# A minibinder at the surface of a metal-sensing repressor

The target was a bacterial metal-sensing transcriptional repressor.

Target sequence: MRGYYEDKDEVLSRLRRIEGQTRGLQRMVENDEYCIDILTQITAASNALKKVAVSLLDDHIRHCVVEQTEKDKDMVREATAAIGRLIKA

Starting binder: SKEEEDKEEFEEVRTRLIQKLLKLLMAKAGGGDVSAAEIEKMEEEAEEEAEKLEEVMERMIERKKKQQ

Predicted complex (target, then binder):
Amino acid sequence: MRGYYEDKDEVLSRLRRIEGQTRGLQRMVENDEYCIDILTQITAASNALKKVAVSLLDDHIRHCVVEQTEKDKDMVREATAAIGRLIKA
Amino acid sequence: SKEEEDKEEFEEVRTRLIQKLLKLLMAKAGGGDVSAAEIEKMEEEAEEEAEKLEEVMERMIERKKKQQ
């Protein structure tokens, strides 16, 4: 089993970068920057979060097969439902 | 073996699904180069891979139950 720390540290690093993006958005608003530029940055932050979500889902799918989904088909359907939500996002 | 074949299929389907999800994300982010019809086709393809993933995961889980 790959170490939980490796995945966790990477996710936290990406989330901290996104946190910085939102602090940057606050500064853009405080400075009365152009609305369209702010919207562009909001979209970038949203996409960064979606990429983190895809990464977390991928990790979950791998672990479900190896260790946890042996017990319940409901976990497989739950993962599939989450995939469907990402497809439509 | 059937176990090894299922594991290979799982990895292939999972990889293709993740690649299609990331591609969908990039297309929807408004690159402007991808039509709505193309996005719809990409969504259908991702849904097909998700169905295959569900099927292979269920087979692997059932096999482990029989081995217990």
């Amino acid at each position: 089993m790959r170490g939980y720390y490796e995945d966790k540290d990477e996710v936290l690093s990406r989330l901290r970068r996104i946190e910085g993006q939102t602090r940057g958005l606050q500064r853009m608003v405080e400075n009365d920057e152009y609305c369209i530029d702010i919207l562009t940055q909001i979209t970038a932050a949203s996409n960064a979060l979606k990429k983190v979500a895809v990464s977390l889902l991928d990790d979950h799918i791998r672990h479900c097969v190896v260790e946890q989904t042996e017990k319940d088909k409901d976990m497989v359907r739950e993962a599939t439902a989450a995939i469907g939500r990402l497809i439509k996002a | 073996s059937k176990e090894e074949e299922d594991k290979e299929e799982f990895e292939e389907v999972r990889t293709r699904l993740i690649q299609k999800l990331l591609k969908l994300l990039m297309a929807k982010a408004g690159g402007g180069d991808v039509s709505a019809a193309e996005i719809e086709k990409m969504e259908e393809e991702a849904e097909e891979e998700a169905e295959k993933l569900e099927e292979v995961m269920e087979r692997m889980i059932e096999r482990k139950k029989k081995q217990q």

All structures and outcomes here were computed, and none was measured in an experiment.

## The binder's two helices

The first trial combined R14E and Q68T. Binder Arg14, on helix 1, formed a salt bridge with target Asp58 and lay against Ile61 and the like-charged Arg62; the binder's terminal Gln68 had no steady partner. The pair was predicted to impair binding and was dropped. Glu14 paired with target Arg62 but put negative charge beside Asp58, while Thr68 stayed free. The bridge to Asp58 was probably worth more than its replacement.

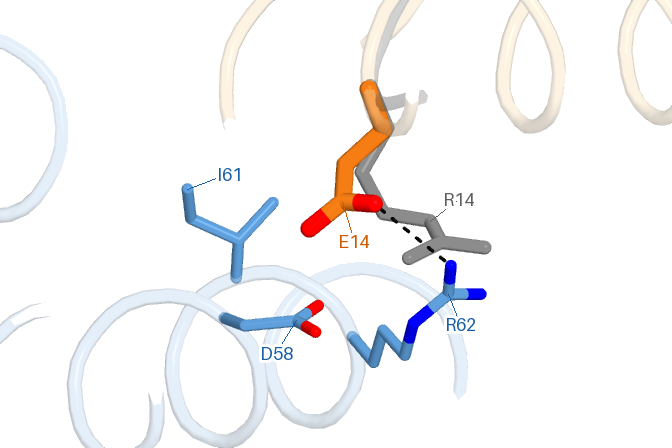
R14E beside target Asp58, Ile61 and Arg62, with the old side chain gray, the new one orange and target residues blue. The close-ups each come from a single predicted structure, whose polar contacts are dashed; the discussion ignores those that don't recur across predictions.

Trial 2 made L25H and E58L in the starting binder. Leu25 rested against target Lys50, and Glu58, on helix 2, only grazed target Val76. This design was predicted to bind better and became the best design so far. His25 kept the Lys50 contact and hydrogen-bonded to the backbone of target Leu86, which a leucine side chain cannot do. Leu58 settled against target Lys73 and Val76. The hydrogen bond, the added nonpolar contact or both could have been responsible.

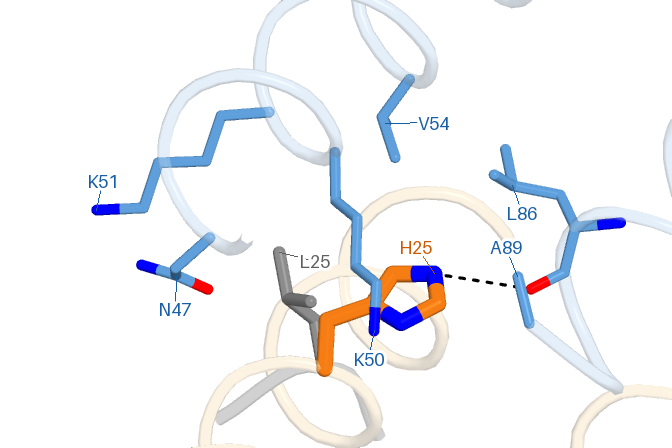
L25H near target Lys50, Val54 and Leu86.

Trial 3 introduced M60R where the binder's methionine brushed target Val65. Predicted binding was essentially unchanged, and Met60 was retained. Arginine made the same glancing contact, suggesting that this position had room for a long side chain, charged or not.

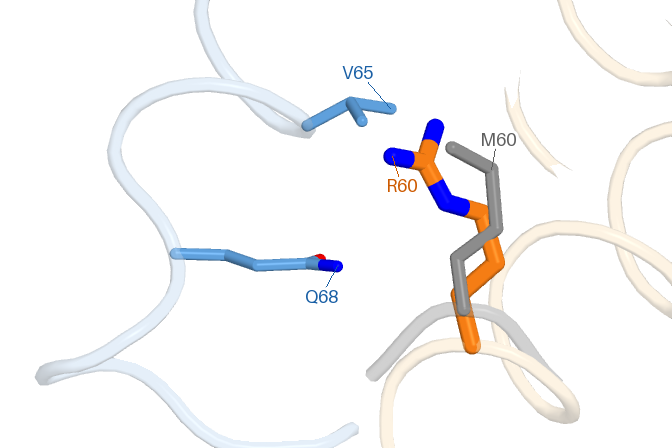
M60R beside target Val65 and Gln68.

In trial 4, A50I enlarged a binder alanine that just reached target Ile83. The substitution was expected to hurt and was not kept. Ile50 touched target Thr80, Ile83 and Ile87, but the salt bridge from binder Glu47 to target Lys88 disappeared. The branched side chain may have crowded a spot where alanine let the helices approach closely.

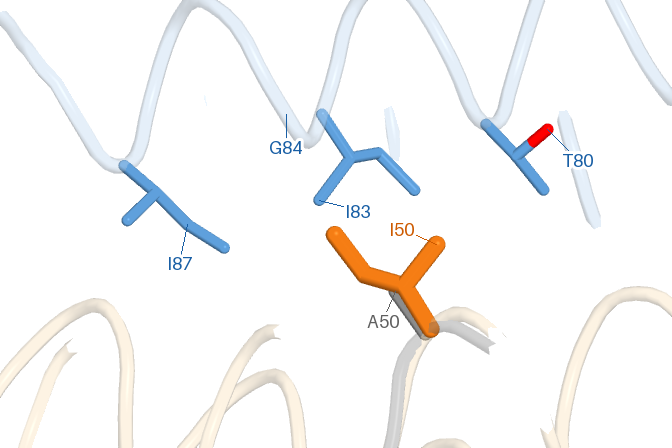
A50I facing target Thr80, Ile83 and Ile87.

Trial 5 paired F10M with M60V. Binder Phe10 lay across target Ile61 and Val65, and Met60 skimmed the same valine. The variant was predicted to bind worse and was set aside. Neither new residue held a steady contact with the target. Uncovering this hydrophobic patch was the likely cost, although the two substitutions were not tested separately.

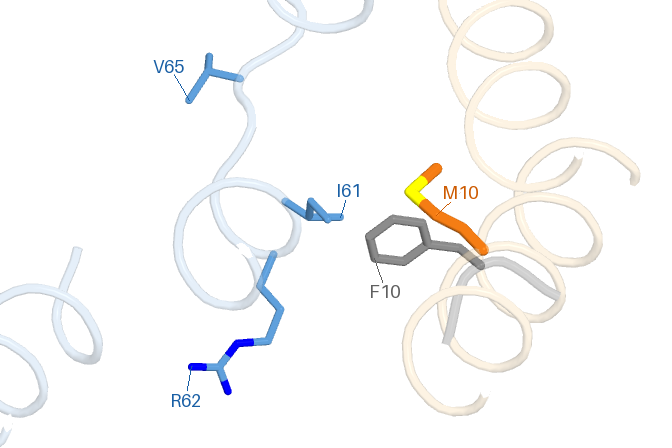
F10M near target Ile61, Arg62 and Val65.

Trial 6 brought K28V and L58W. Binder Lys28 hydrogen-bonded to the backbone of Ile87 and Ala89 at the target's C-terminus, while Leu58 contacted target Lys73 and Val76. Together they were predicted to impair binding severely and were discarded. Val28 no longer engaged the target. Trp58 kept leucine's partners, but other contacts went, including that of binder Met57 with target Ile61. Both the missing amino group and the bulky indole could have contributed.

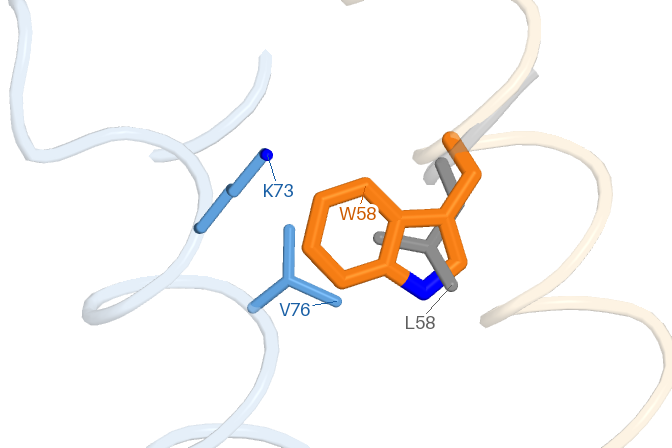
L58W beside target Lys73 and Val76.

## Around target Val54, Val65 and Val76

Trial 7 combined I18H and M57V. Binder Ile18 touched target Val54 and Asp58, and Met57 spanned target Ile61, Val65 and Val76. The combination was expected to hurt and was not carried forward. His18 kept the same neighbors, but Val57 lost target Ile61, and binder Lys64 lost its hydrogen bond to the Val65 backbone. Valine was perhaps too short, and a polar histidine may have suited Val54 less well.

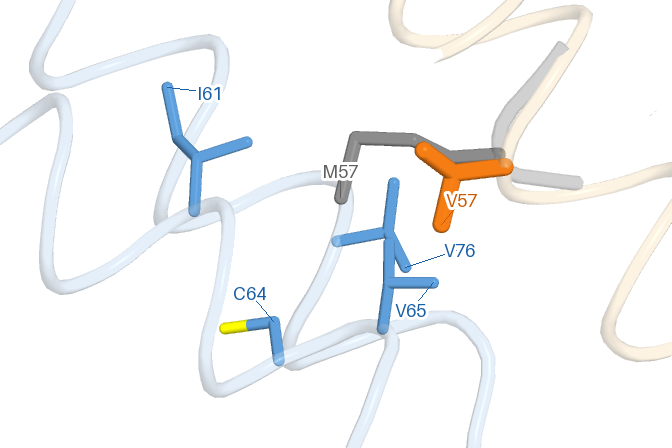
M57V among target Ile61, Val65 and Val76.

In trial 8, L22Q and M57K replaced the binder leucine against target Val54 and that same methionine. This design was predicted to bind worse, so both original residues stayed. Gln22 only brushed Val54. Lys57 hydrogen-bonded to the backbone of target Cys64 and still met Val76, but gave up Ile61 and Val65. A charged group was plausibly a poor exchange for methionine among these nonpolar side chains.

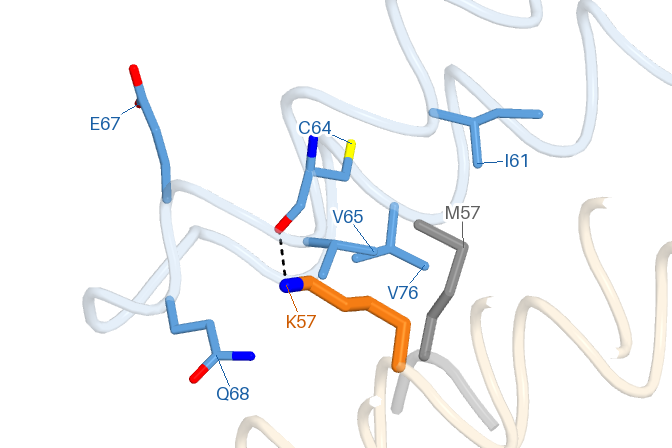
M57K among target Ile61, Cys64, Val65 and Val76.

Trial 9 made M57F and I61S, changing the methionine along with the binder's own Ile61, which leaned on target Asp72. The pair was expected to hurt greatly and was rejected. Phe57 left target Ile61 and Val65 for Cys64, Gln68, Asp72 and Lys73, while keeping Val76. Ser61 hydrogen-bonded to target Lys73. The rigid ring apparently could not sit where flexible methionine had, and the new polar contacts did not seem to compensate.

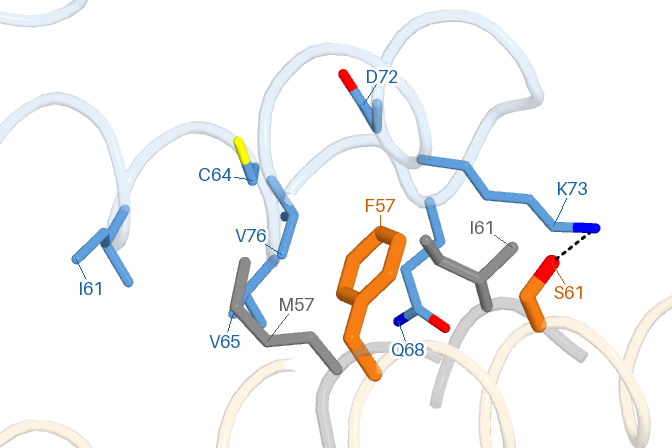
M57F and I61S with target Ile61, Val65, Asp72, Lys73 and Val76.

Trial 10 joined L21V to H25M. Binder Leu21 contacted target Ile87, and His25 touched target Lys50 and bonded to the Leu86 backbone. The result was predicted to bind far worse and was dropped. Val21 only just reached target Val54 and Ile87, while Met25 lay against Lys50 and Val54 without the hydrogen bond. Shorter reach and the loss of that bond probably added up.

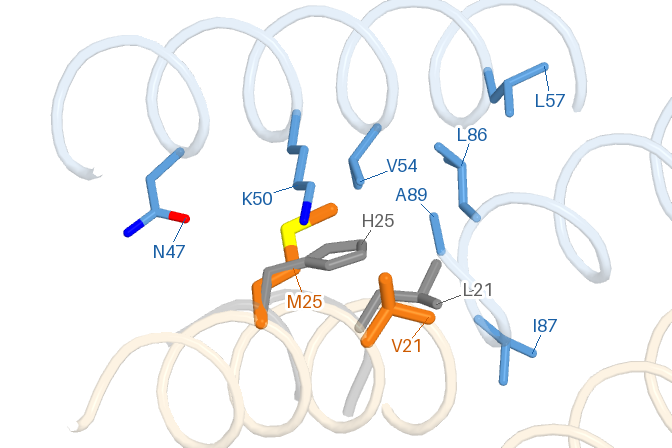
L21V and H25M near target Lys50, Val54, Leu86 and Ile87.

## The target from Asp58 to Gln68

Trial 11 was the single substitution K64R, at a binder lysine that hydrogen-bonded to the backbone of target Val65. It was predicted to improve binding and joined L25H and E58L in the best design so far. Arg64 made the same bond, so the contacts did not explain the gain. Its broader guanidinium group may have offered better geometry.

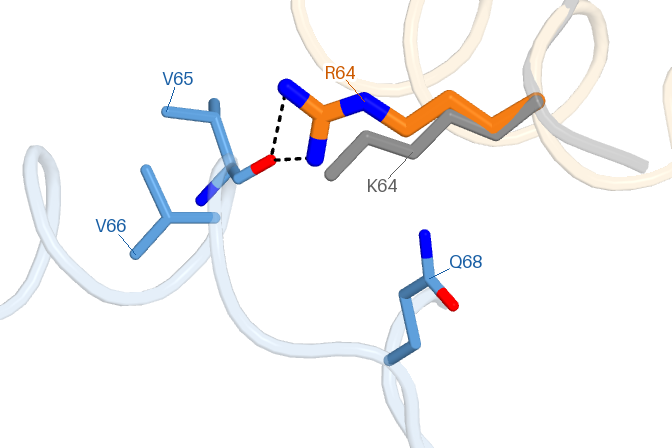
K64R beside target Val65, Val66 and Gln68.

Trial 12 tested R14N, at the binder arginine that paired with target Asp58 and lay alongside Arg62. It was predicted to impair binding, and arginine stayed. Asn14 hydrogen-bonded to Asp58, and binder Glu11 gained a salt bridge to target Arg62. As with glutamate earlier, removing the repulsion from Arg62 seemed not to repay the loss of a positive partner for Asp58.

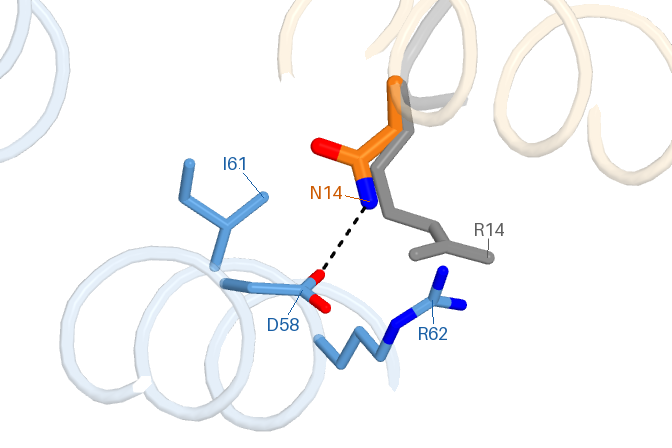
R14N beside target Asp58, Ile61 and Arg62.

Trial 13 combined M60T and R64F. Both binder residues met target Val65, Met60 through nonpolar contact and Arg64 through its hydrogen bond. The change was expected to hurt and was not adopted. Thr60 merely skimmed target Val65 and Gln68, and Phe64 rested on that glutamine. Phenylalanine's side chain cannot bond to a backbone carbonyl, a likely cost alongside the looser contact at position 60.

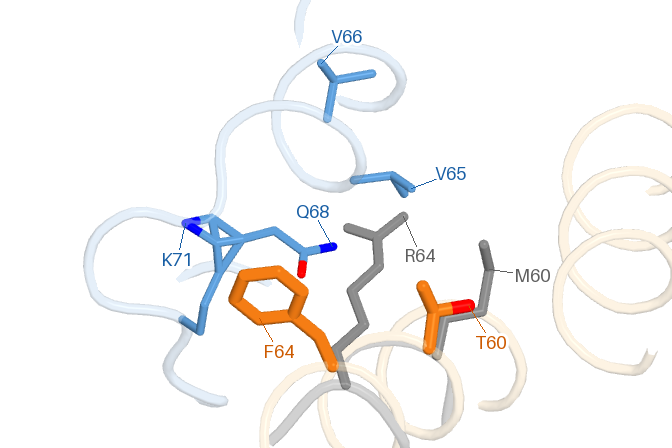
M60T and R64F near target Val65 and Gln68.

## Helix 1's C-terminal half and the site at target Lys73

Trial 14 made L22Y and K28L. Binder Leu22 touched target Val54, and Lys28 held the backbone of target Ile87 and Ala89. The design was predicted to bind much worse and was discarded. Tyr22 kept Val54 and added target Lys51, whereas Leu28 only grazed Ala89. Both trials that removed Lys28 thus showed large predicted losses, which pointed to its hydrogen bonds, though neither isolated it.

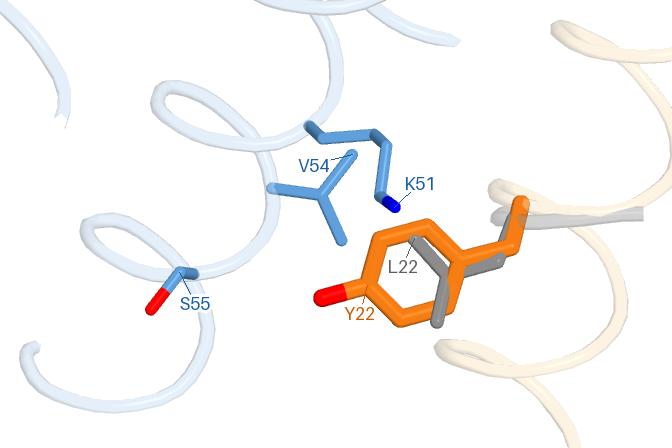
L22Y beside target Lys51, Val54 and Ser55.

In trial 15, L17I and L58D changed two binder leucines, the first against target Ile83 and the second against Lys73 and Val76. Predicted binding stayed about level, and neither substitution was kept. Ile17 still met Ile83. Asp58 formed a salt bridge with target Arg77, as did binder Glu54. These charge pairs may have offset the lost nonpolar contacts, so leucine did not appear essential at position 58.

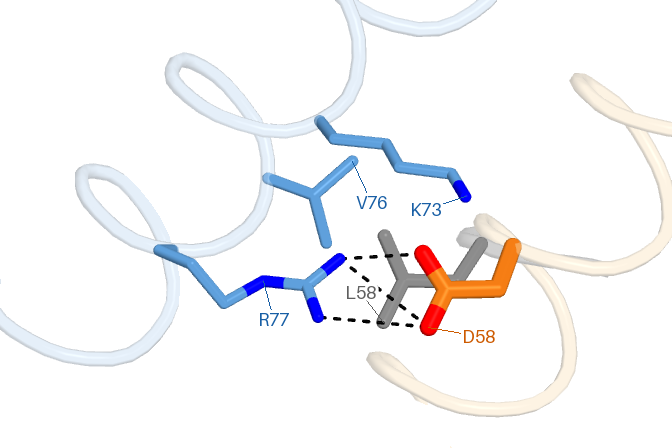
L58D near target Lys73, Val76 and Arg77.

Trial 16 paired L24A with A29I. Binder Leu24 lay on target Ile87, and Ala29 on target Asn47. The pair was predicted to impair binding sharply and was dropped. Ala24 lost touch with the target, Ile29 reached Thr43 as well as Asn47, and binder His25 lost its hold on target Leu86. Taking bulk from one spot and adding it at another may have shifted this end of the helix.

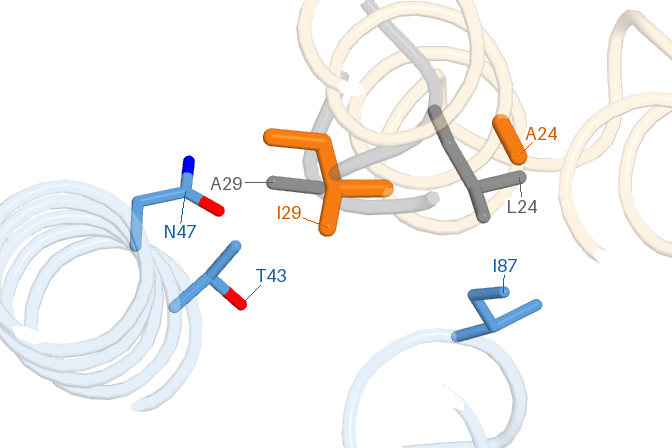
L24A and A29I with target Thr43, Asn47 and Ile87.

Trial 17 combined L22D and E62D. Binder Leu22 contacted target Val54, and Glu62 formed a salt bridge with target Lys73. The substitutions were expected to help, and both were kept. Asp22 only brushed Val54, and Asp62 preserved the bridge. Binder Leu21 gained contact with target Leu86, and Lys28 bonded to the backbone of target Lys88, although His25 and Ala29 each lost some contact. An acid near target Lys51 might have been favorable, but no salt bridge appeared there, and the cause remained uncertain.

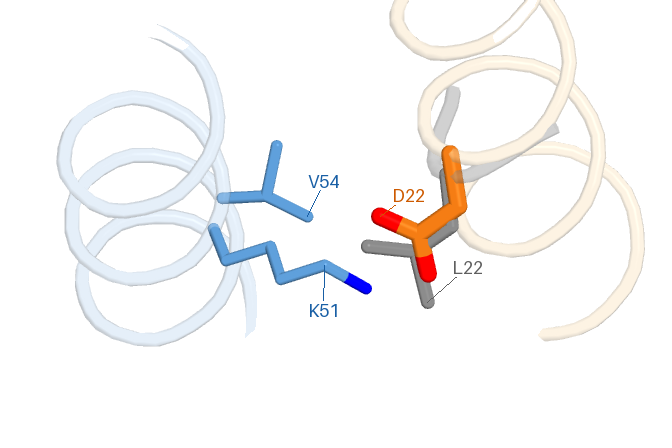
L22D beside target Lys51 and Val54.

## The whole interface

The best design overall carried L22D, L25H, E58L, E62D and K64R. It was predicted to bind far better than the starting binder, with a confidently modelled interface.

Final binder: SKEEEDKEEFEEVRTRLIQKLDKLHMAKAGGGDVSAAEIEKMEEEAEEEAEKLEEVMLRMIDRRKKQQ

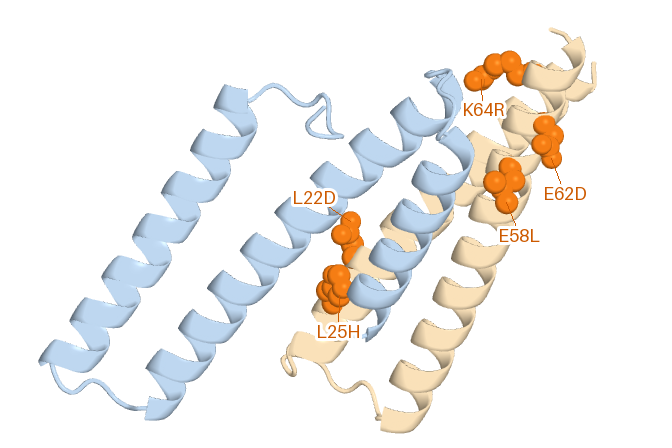
The final complex, with the target pale blue, the binder pale orange and side chains that differ from the start as orange spheres.

The predictions favored close-fitting hydrophobic cover for two target regions. Binder Phe10, Leu53, Met57 and Met60 covered the patch of target Ile61, Val65 and Val76, while binder Leu17, Ile18, Leu21 and Leu24 covered target Val54, Ile83, Leu86 and Ile87. Flexible methionine at position 57 and small alanine at 50 fared best among the residues tried.

At the ends of the interface, they favored hydrogen-bond donors for the target's backbone: binder His25 and Lys28 at the target's C-terminus, and Arg64 at target Val65. They also favored binder Arg14 opposite target Asp58, and an acid at position 62 stayed paired with target Lys73. Binder positions 22 and 58 accepted leucine or aspartate, and 60 accepted methionine or arginine.

The predictions argued against removing the positive charge at binder position 14 or enlarging position 50. With less certainty, because these substitutions came in pairs, they also argued against shrinking Phe10, Leu21 or Leu24, putting short, charged or aromatic residues at 57, and replacing the donors at 25, 28 or 64 with nonpolar side chains.